Target, a Thioredoxin family protein from Bacillota bacterium (possibly one domain of it): MEVLDISMYSFKEKILRSKGLVILSLYAKWYKPSKEQIDILKEISKEFDSISIYKIDYNSSKEIKDVLEIVSIPTLIFFKNGKEEFRITGSQTKKQIKLIISALKD
Starting binder, an 84-residue minibinder: QEVEKEIKKMLLEIIKELMQSKGYKKSPNMKRVVKIYKKAEKGDLEEAIEELIELIENEASDSLSKVIIFALRRMLKKLRKAQQ

A model of the two together, with the target as the first chain:
């Protein structure tokens, strides 16, 4: 599928009220490694039809930085049934992301 | 059991990748990793996972180590739940 943009408003609806596995990618338009991370997530979304993947611009609001307690980009946050299960900063490989997905399934 | 077979497969793949990594080819850590691998092959999955977590936690806390430890802890939780 796709890696969809979300805002802080839609974050509550799309992620916190979700009943599945969700990956949220924190990115910045000017920061190439965070955009490359999104490209990897697009590949993953094509391989897994049961996972929702969203991206949010780190600079879109002060609220996003405070609510998510973000210290750096890129950051991936993994939610299951609306609950944050894992987060990791820095660029992750496709293999690393798939390992996290496998650990969170079942 | 299907859960235990899937956990064993994932665990053995993780250990094989560690054995091939540059940081583990030296004697002390490699000997521990080989022992852990043999326990996993034999089916002693809980013990193998616990020992692997301990081994990795005593190393630098880079992002790969954090991902592997997270996965191992989830596998341990699933394994213990399946054995109740």
């Amino acid at each position: 599928m796709e890696v969809l943009d979300i805002s802080m408003y839609s974050f509550k609806e799309k992620i916190l009220r979700s009943k599945g596995l969700v990956i949220l990618s924190l990115y910045a338009k000017w920061y190439k490694p965070s955009k490359e991370q999104i490209d990897i997530l697009k590949e993953i979304s094509k391989e897994f039809d049961s996972i929702s993947i969203y991206k949010i611009d780190y600079n879109s609001s002060k609220e996003i930085k405070d609510v998510l307690e973000i210290v750096s980009i890129p950051t991936l946050i993994f939610f299951k049934n609306g609950k944050e299960e894992f987060r990791i900063t820095g660029s992750q490989t496709k293999k690393q992301i798939k390992l996290i997905i496998s650990a969170l399934k079942d | 059991q299907e859960v235990e077979k899937e956990i064993k497969k994932m665990l053995l793949e993780i250990i094989k990748e560690l054995m091939q990594s540059k940081g583990y080819k030296k004697s002390p850590n490699m000997k521990r990793v080989v022992k852990i691998y043999k326990k996993a092959e034999k089916g002693d999955l809980e013990e193998a996972i616990e020992e692997l977590i301990e081994l990795i936690e005593n190393e630098a806390s880079d992002s790969l180590s954090k991902v592997i430890i997270f996965a191992l802890r989830r596998m341990l939780k699933k394994l213990r739940k399946a054995q109740q």

The site on the target combines a helix (K95, Q96, L99, I100, S102, A103, L104), neighbouring strands (K80, E85, F86, I88, T89) and loop residues Q92, K105 and D106. It is a greasy surface edged with charge.

The starting binder meets it mainly with helix 5. V67 packs on the target's F86, L99 and I100, while F70 covers E85, F86, I100 and L104. L64 rests on Q96, K66 on I88 and A71 on L99. R74 forms a salt bridge with E85, hydrogen-bonds to the backbone of A103 and packs on that residue, although the like-charged K80 is close. K78 hydrogen-bonds to the backbone of S102, A103 and K105. From helix 1, M10 packs on S102 and E17 pairs with K95.

All structures and all shifts in binding described here are computed; none is measured. Each candidate is built on the reference, the best design so far, and its swaps are kept only if it is predicted to improve on that reference.

## Candidate 1: E17L/L64A/K78E

The swaps fall on helix 1 (E17L) and helix 5 (L64A, K78E). The candidate is probably a much worse binder, by prediction, and the reference stays as it is. In the reference, E17 pairs with the target's K95, L64 packs on Q96, and K78 holds the backbone of S102, A103 and K105. The model finds no reliable placement for the new side chains. One likely factor is that leucine at 17 has no charge to offer K95, but the three swaps cannot be separated.

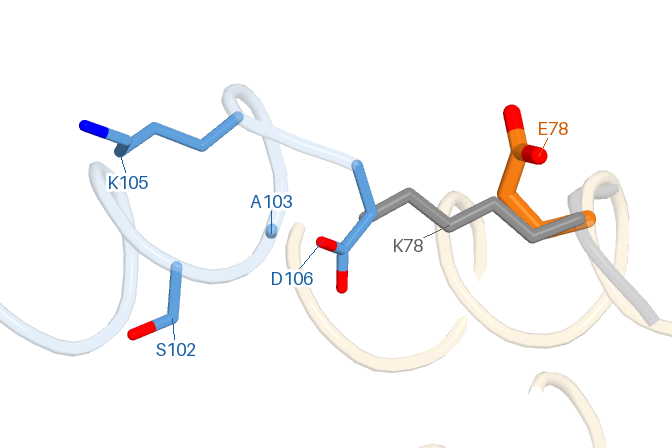
K78E near the target's S102, A103, K105 and D106, with the old side chain gray, the new one orange and the target's residues blue. Dashes in these pictures mark polar contacts in a single prediction; the description keeps to bonds found in a majority of the models.

## Candidate 2: I14T/L64F/V67A

I14T is on helix 1; L64F and V67A are on helix 5. As far as binding the target goes, the set is predicted to be detrimental, though not drastically, and none of it is kept. Binder residue 67 loses its packing on F86 and L99 and keeps only I100. F64 still packs on Q96, and T14 grazes L99 much as I14 did. I68 gains packing on L99 and F70 on A103, while K66 lets go of I88. Alanine's smaller side chain probably covers less of the greasy patch.

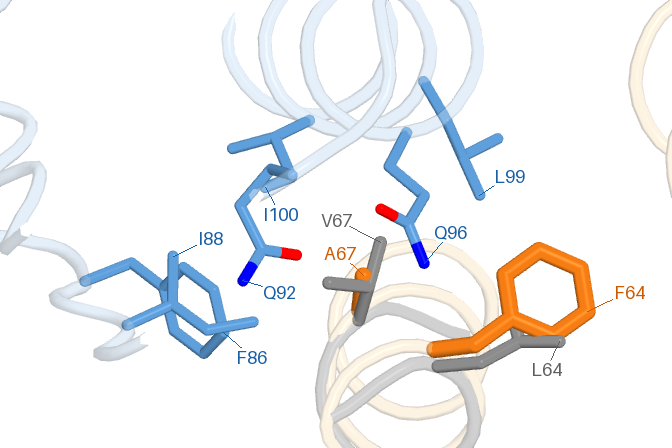
V67A and L64F beside the target's F86, I88, Q92, Q96, L99 and I100.

## Candidate 3: I14W/K66I/F70E/R74L

One swap is on helix 1 (I14W) and three are on helix 5 (K66I, F70E, R74L). The predicted binding call is a heavy loss, so the reference is unchanged. Before the swaps, F70 lies across E85, F86, I100 and L104, R74 pairs with E85, K66 packs on I88, and I14 has only slight contact with L99. No dependable pose emerges afterwards. F70E puts a negative charge where a greasy ring sat beside the target's own E85, which plausibly hurts; the share of each swap is unknown.

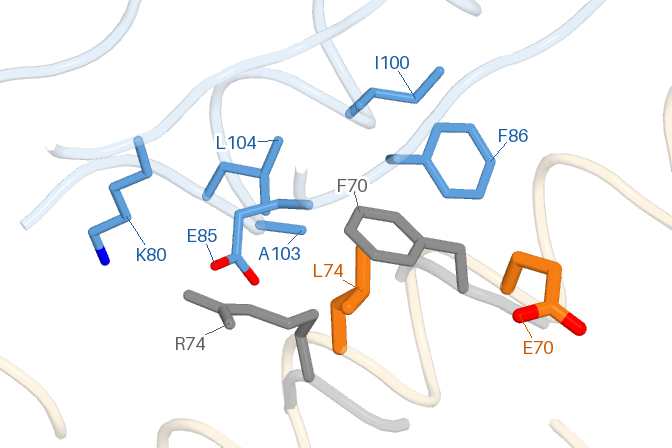
R74L and F70E near the target's K80, E85, F86, I100, A103 and L104.

## Candidate 4: L64S/R74I/K78Y

All three swaps lie on helix 5. Annotation for the binder: together they are predicted to make it bind the target far worse, and they are dropped. The reference uses L64 against Q96, R74 for the salt bridge with E85 and the bond to the backbone of A103, and K78 for three backbone bonds at the end of the target's helix. The modelled complex is too uncertain to show what replaces them. Isoleucine carries no charge, so it cannot pair with E85 as arginine does, a probable part of the cost.

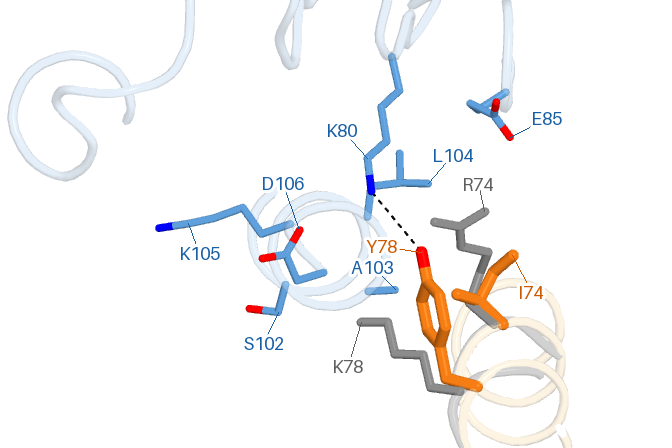
K78Y and R74I near the target's K80, E85, S102, A103, L104, K105 and D106.

## Candidate 5: I14Y/K66Y/A71F

This candidate places three aromatic residues, one on helix 1 (I14Y) and two on helix 5 (K66Y, A71F). The predicted outcome is a strongly destabilized complex with the target, and the reference stands. Here the new contacts can be read. Y66 packs on F86 as well as I88, and F71 adds A103 to L99. F70 also gains A103 but gives up I100, M10 loses S102, and K78 loses its bond to the backbone of S102. Y14 makes no lasting contact. The added bulk may disturb neighbouring contacts, so more local packing does not mean better predicted binding.

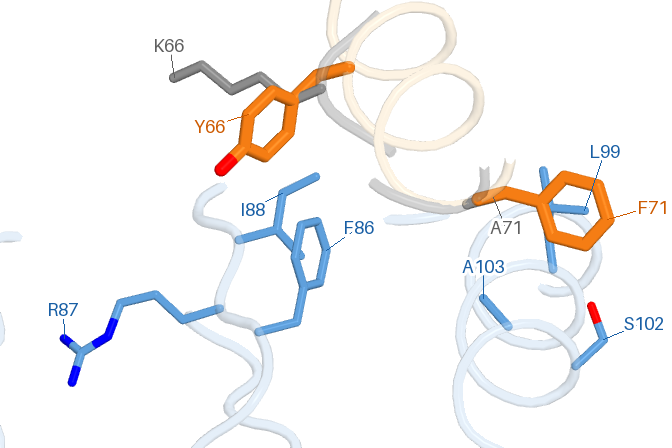
K66Y and A71F against the target's F86, R87, I88, L99, S102 and A103.

## Candidate 6: K66L/A71K/R74M

The swaps again sit on helix 5. Scored as a set, they draw a clearly detrimental predicted verdict, and nothing carries over. In the reference, K66 packs on I88, the small A71 fits against L99, and R74 pairs with E85 while bonding to the backbone of A103. The candidate's own contacts cannot be trusted. A plausible reason is R74M, since methionine is uncharged and cannot replace the salt bridge, but A71K also sets a charge against greasy L99.

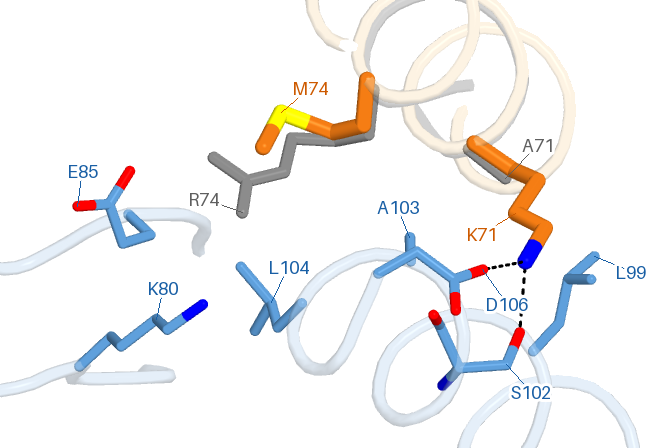
R74M and A71K near the target's K80, E85, L99, S102, A103, L104 and D106.

## Candidate 7: N29H/A60G/V67I/I68S

N29H and A60G sit in loops away from the target; V67I and I68S are on helix 5. This is probably a better binder, by prediction, and all four swaps enter the reference. I67 keeps V67's contacts with F86, L99 and I100 and adds I88 and Q96. I68 only brushed L99, and S68 does not touch the target. M10 and F70 gain A103 and R74 gains L104, while L64 loses its packing on Q96, F70 loses I100 and A71 loses L99. The larger greasy side chain at 67 is a likely contributor, though no variant isolates it.

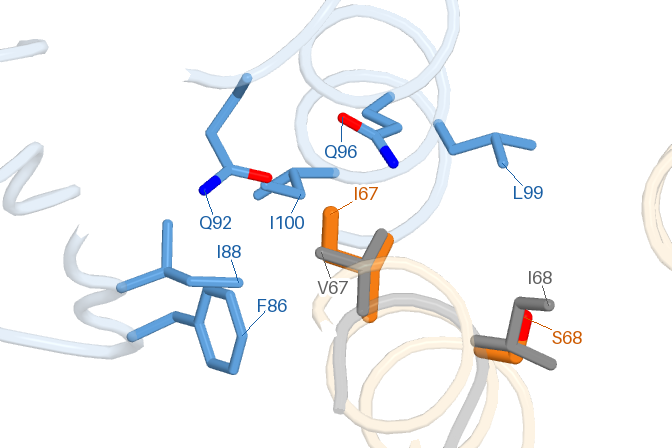
V67I and I68S near the target's F86, I88, Q92, Q96, L99 and I100.

## Candidate 8: M10F/E17D/I67S/F70Y

M10F and E17D are on helix 1, I67S and F70Y on helix 5. As far as binding the target goes, the combination is predicted to be highly detrimental, and the reference from candidate 7 remains. There, M10 packs on S102 and A103, E17 pairs with K95, I67 spans F86, I88, Q96, L99 and I100, and F70 covers E85, F86, A103 and L104. The new arrangement is not resolved with confidence. I67S puts a small polar group in a largely greasy setting, a reasonable suspect among four.

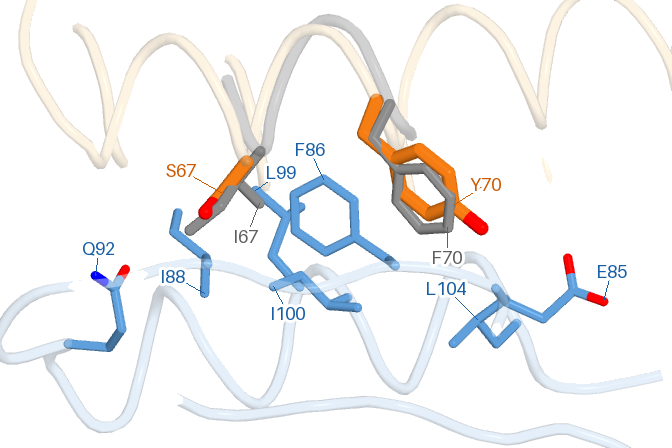
I67S and F70Y near the target's E85, F86, I88, Q92, L99, I100 and L104.

## Candidate 9: I14Y/L64H/F70M

I14Y is on helix 1, with L64H and F70M on helix 5. The binding call against the target is a large predicted loss, and the swaps are discarded. I14 and L64 have only marginal contact in the reference, the first with L99 and the second with Q96 and L99. F70 is the substantial one, packing on E85, F86, A103 and L104. Methionine is also greasy but lacks the aromatic ring, which may matter here. With no trustworthy pose, the contacts do not settle the cause.

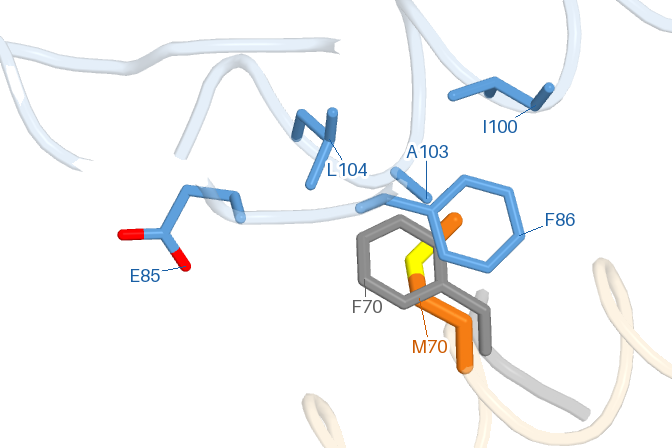
F70M near the target's E85, F86, I100, A103 and L104.

## Candidate 10: E17S/L64Y/R74Q

E17S is on helix 1; L64Y and R74Q are on helix 5. Annotation for the binder: the set is predicted to make it bind the target worse, by a moderate step, so the reference holds. S17 keeps a hydrogen bond to K95 in place of the salt bridge. Q74 still packs on A103 but loses the salt bridge with E85, the bond to the backbone of A103 and the packing on L104. Y64 merely grazes Q96. S63 gains I88 and A71 gains L99, while M10 and F70 lose A103. Losing two charge pairs probably outweighs the gains.

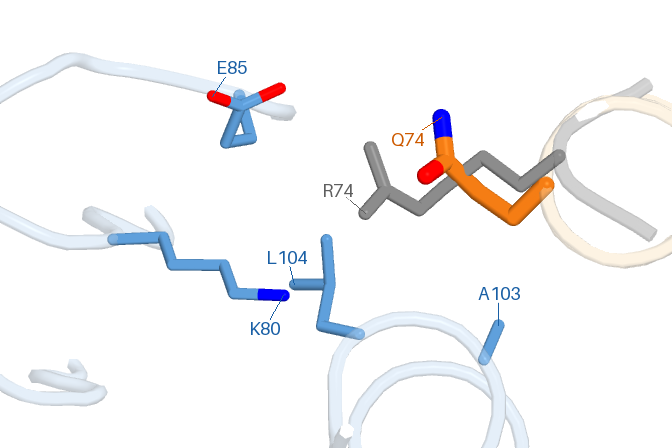
R74Q near the target's K80, E85, A103 and L104.

## Candidate 11: I67F/F70Q/K78E

All three swaps are on helix 5. The predicted outcome is a badly destabilized complex with the target, and the reference does not move. I67 and F70 supply much of its greasy contact, jointly reaching E85, F86, I88, Q96, L99, I100, A103 and L104, and K78 bonds to the backbone of K105. The replacements cannot be placed reliably. F70Q exchanges a greasy ring for a polar chain, a likely weakness, but I67F and K78E may contribute as much.

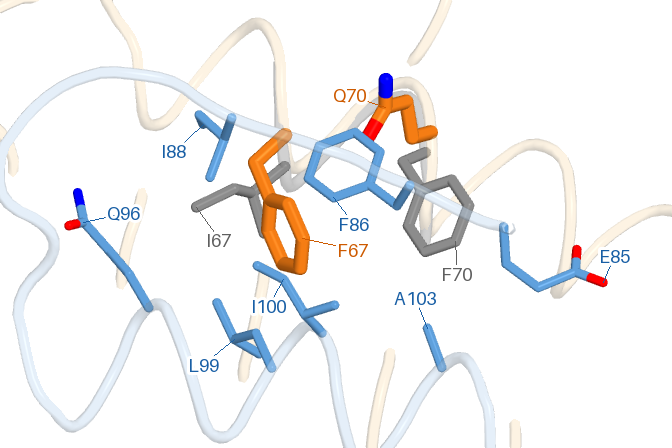
I67F and F70Q, laid onto the earlier design's pose, near the target's E85, F86, I88, Q96, L99, I100 and A103.

## Candidate 12: M10L/M30R/K77R

M10L is on helix 1, M30R on helix 3 and K77R on helix 5. Scored together, they earn a beneficial predicted verdict, and all three join the reference. L10 packs on S102 and A103 just as M10 did, one greasy side chain standing in for another. Neither R30 nor R77 touches the target, nor did the residues they replace. Elsewhere, E13 gains packing on L99, while I67 loses L99 and R74 loses its packing on A103. These mixed changes do not explain the gain.

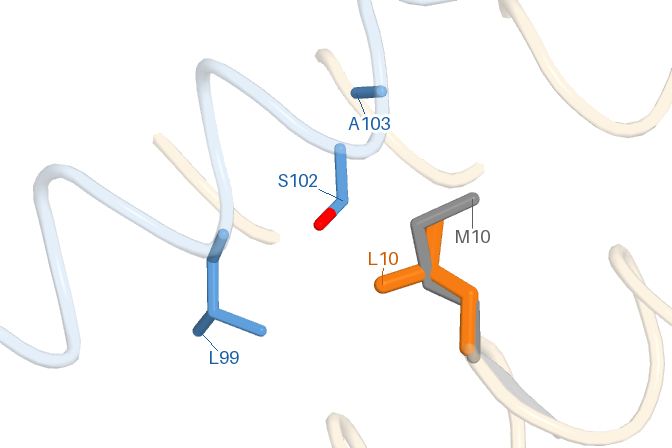
M10L near the target's L99, S102 and A103.

## Candidate 13: L10V/E13N/E17K/F70Y

Three swaps are on helix 1 (L10V, E13N, E17K) and one is on helix 5 (F70Y). This is probably a much worse binder, by prediction, and the reference from candidate 12 is retained. In it, L10 packs on S102 and A103, E13 on L99, and F70 on E85, F86, A103 and L104, while E17 pairs with K95. No firm pose replaces these contacts. E17K sets lysine facing lysine, so repulsion is a plausible cost, shared to an unknown degree with the other swaps.

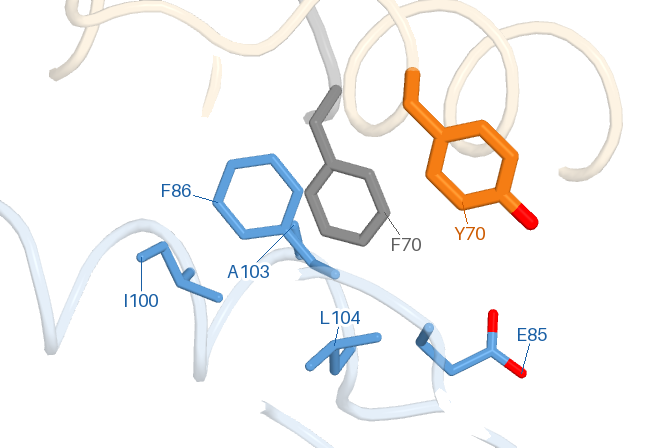
F70Y, laid onto the earlier design's pose, near the target's E85, F86, I100, A103 and L104.

## Candidate 14: E17K/K66M/F70Y/A71I

E17K is on helix 1; K66M, F70Y and A71I are on helix 5. As far as binding the target goes, the set is predicted to be severely detrimental, and the reference is kept. K66 and A71 contribute little there, with slight contact to F86 and I88 and to A103, respectively. E17's salt bridge with K95 and F70's broad packing are the larger stakes. F70Y adds a polar hydroxyl to a mostly greasy contact, which may be unfavourable. The pose is too uncertain to apportion the loss.

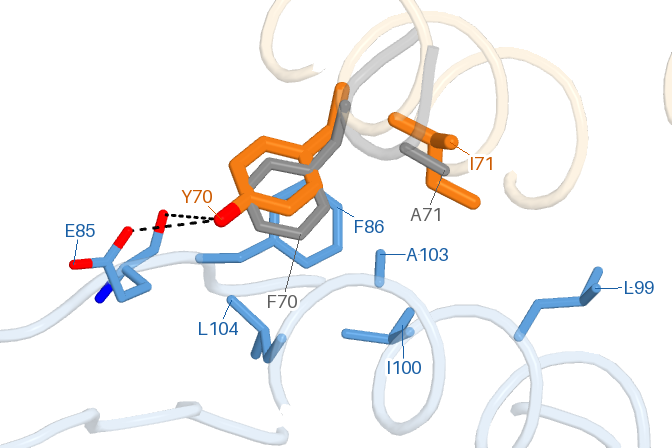
F70Y and A71I near the target's E85, F86, L99, I100, A103 and L104.

## Candidate 15: S63D/K66E/A71K/R74E

Every swap is on helix 5, and every one changes charge. The binding call is a large predicted loss, leaving the reference intact. There, S63 hydrogen-bonds to Q92, and R74 forms salt bridges with both E85 and D106, bonds to the backbone of A103 and packs on L104. K66 and A71 touch the target only lightly. The candidate's placement is unreliable. R74E turns attraction to two acidic residues into likely repulsion, though three other swaps accompany it.

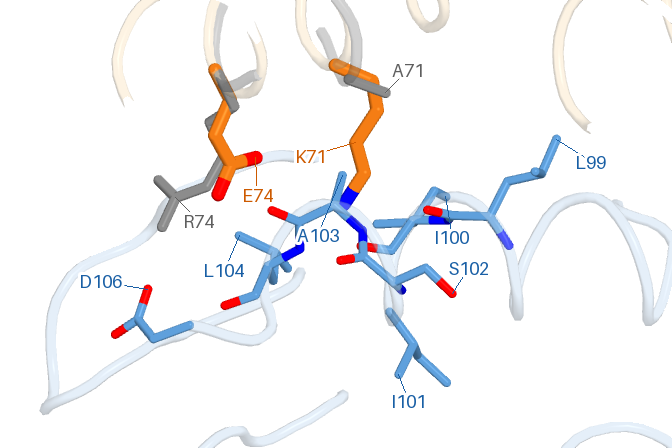
R74E and A71K, laid onto the earlier design's pose, near the target's L99, I100, I101, S102, A103, L104 and D106.

## Candidate 16: E17Y/I67S/F70R

E17Y is on helix 1, I67S and F70R on helix 5. Annotation for the binder: the swaps are predicted to make it bind the target far worse, and the reference survives. The binder now sits differently on the target. Y17 leaves K95, packs on E85, F86 and R87, and hydrogen-bonds to the backbone of E85. S67 hydrogen-bonds to E85, and R70 has no steady contact. Removing two greasy side chains at once probably weakens the original fit, but the shifted pose prevents a residue-by-residue comparison.

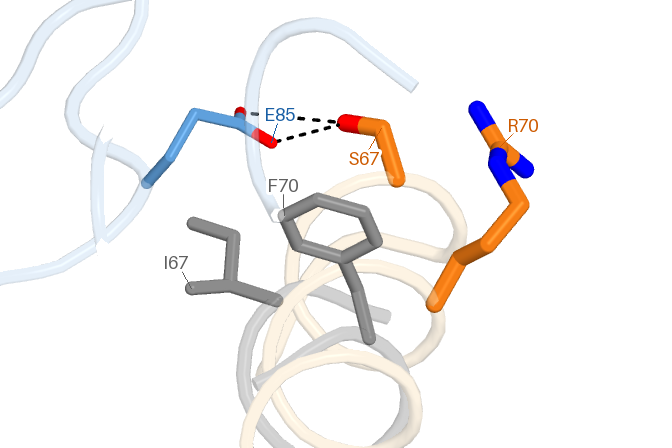
I67S and F70R near the target's E85, with the old binder laid onto the new pose.

## Best design and what the site favors

The best design overall is the reference from candidate 12, predicted to bind better than the start. It carries M10L, N29H, M30R, A60G, V67I, I68S and K77R.

Best design: QEVEKEIKKLLLEIIKELMQSKGYKKSPHRKRVVKIYKKAEKGDLEEAIEELIELIENEGSDSLSKISIFALRRMLRKLRKAQQ

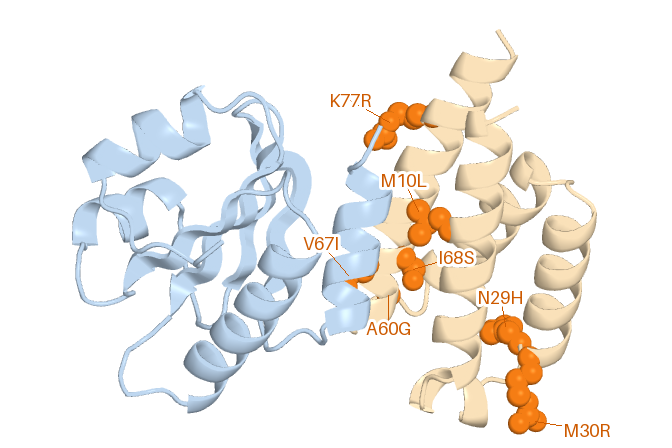
The whole complex, target pale blue and binder pale orange, with the side chains that differ from the start as orange spheres.

The predictions favor a greasy centre on helix 5, held in place by charge. At 67, isoleucine fits best; alanine, serine and phenylalanine all appear in losing sets. At 70, phenylalanine is worth keeping, since no set with glutamate, tyrosine, methionine, glutamine or arginine there improves.

Position 74 wants arginine, which answers the target's E85 and, in the best design, D106. Leucine, isoleucine, methionine, glutamine and glutamate all coincide with losses. At 17, glutamate suits K95. Aspartate keeps the charge yet also falls in a losing set, so charge alone may not suffice. Lysine at 78 looks useful for reaching the backbone at the end of the target's helix; glutamate and tyrosine do not help there.

Position 10 accepts methionine or leucine, while phenylalanine and valine occur only in losing sets. Bulk or charge at 71 is best avoided, and no tested replacement at 14, 64 or 66 belongs to an improved design. Because every candidate combines several swaps, these are leanings rather than isolated effects.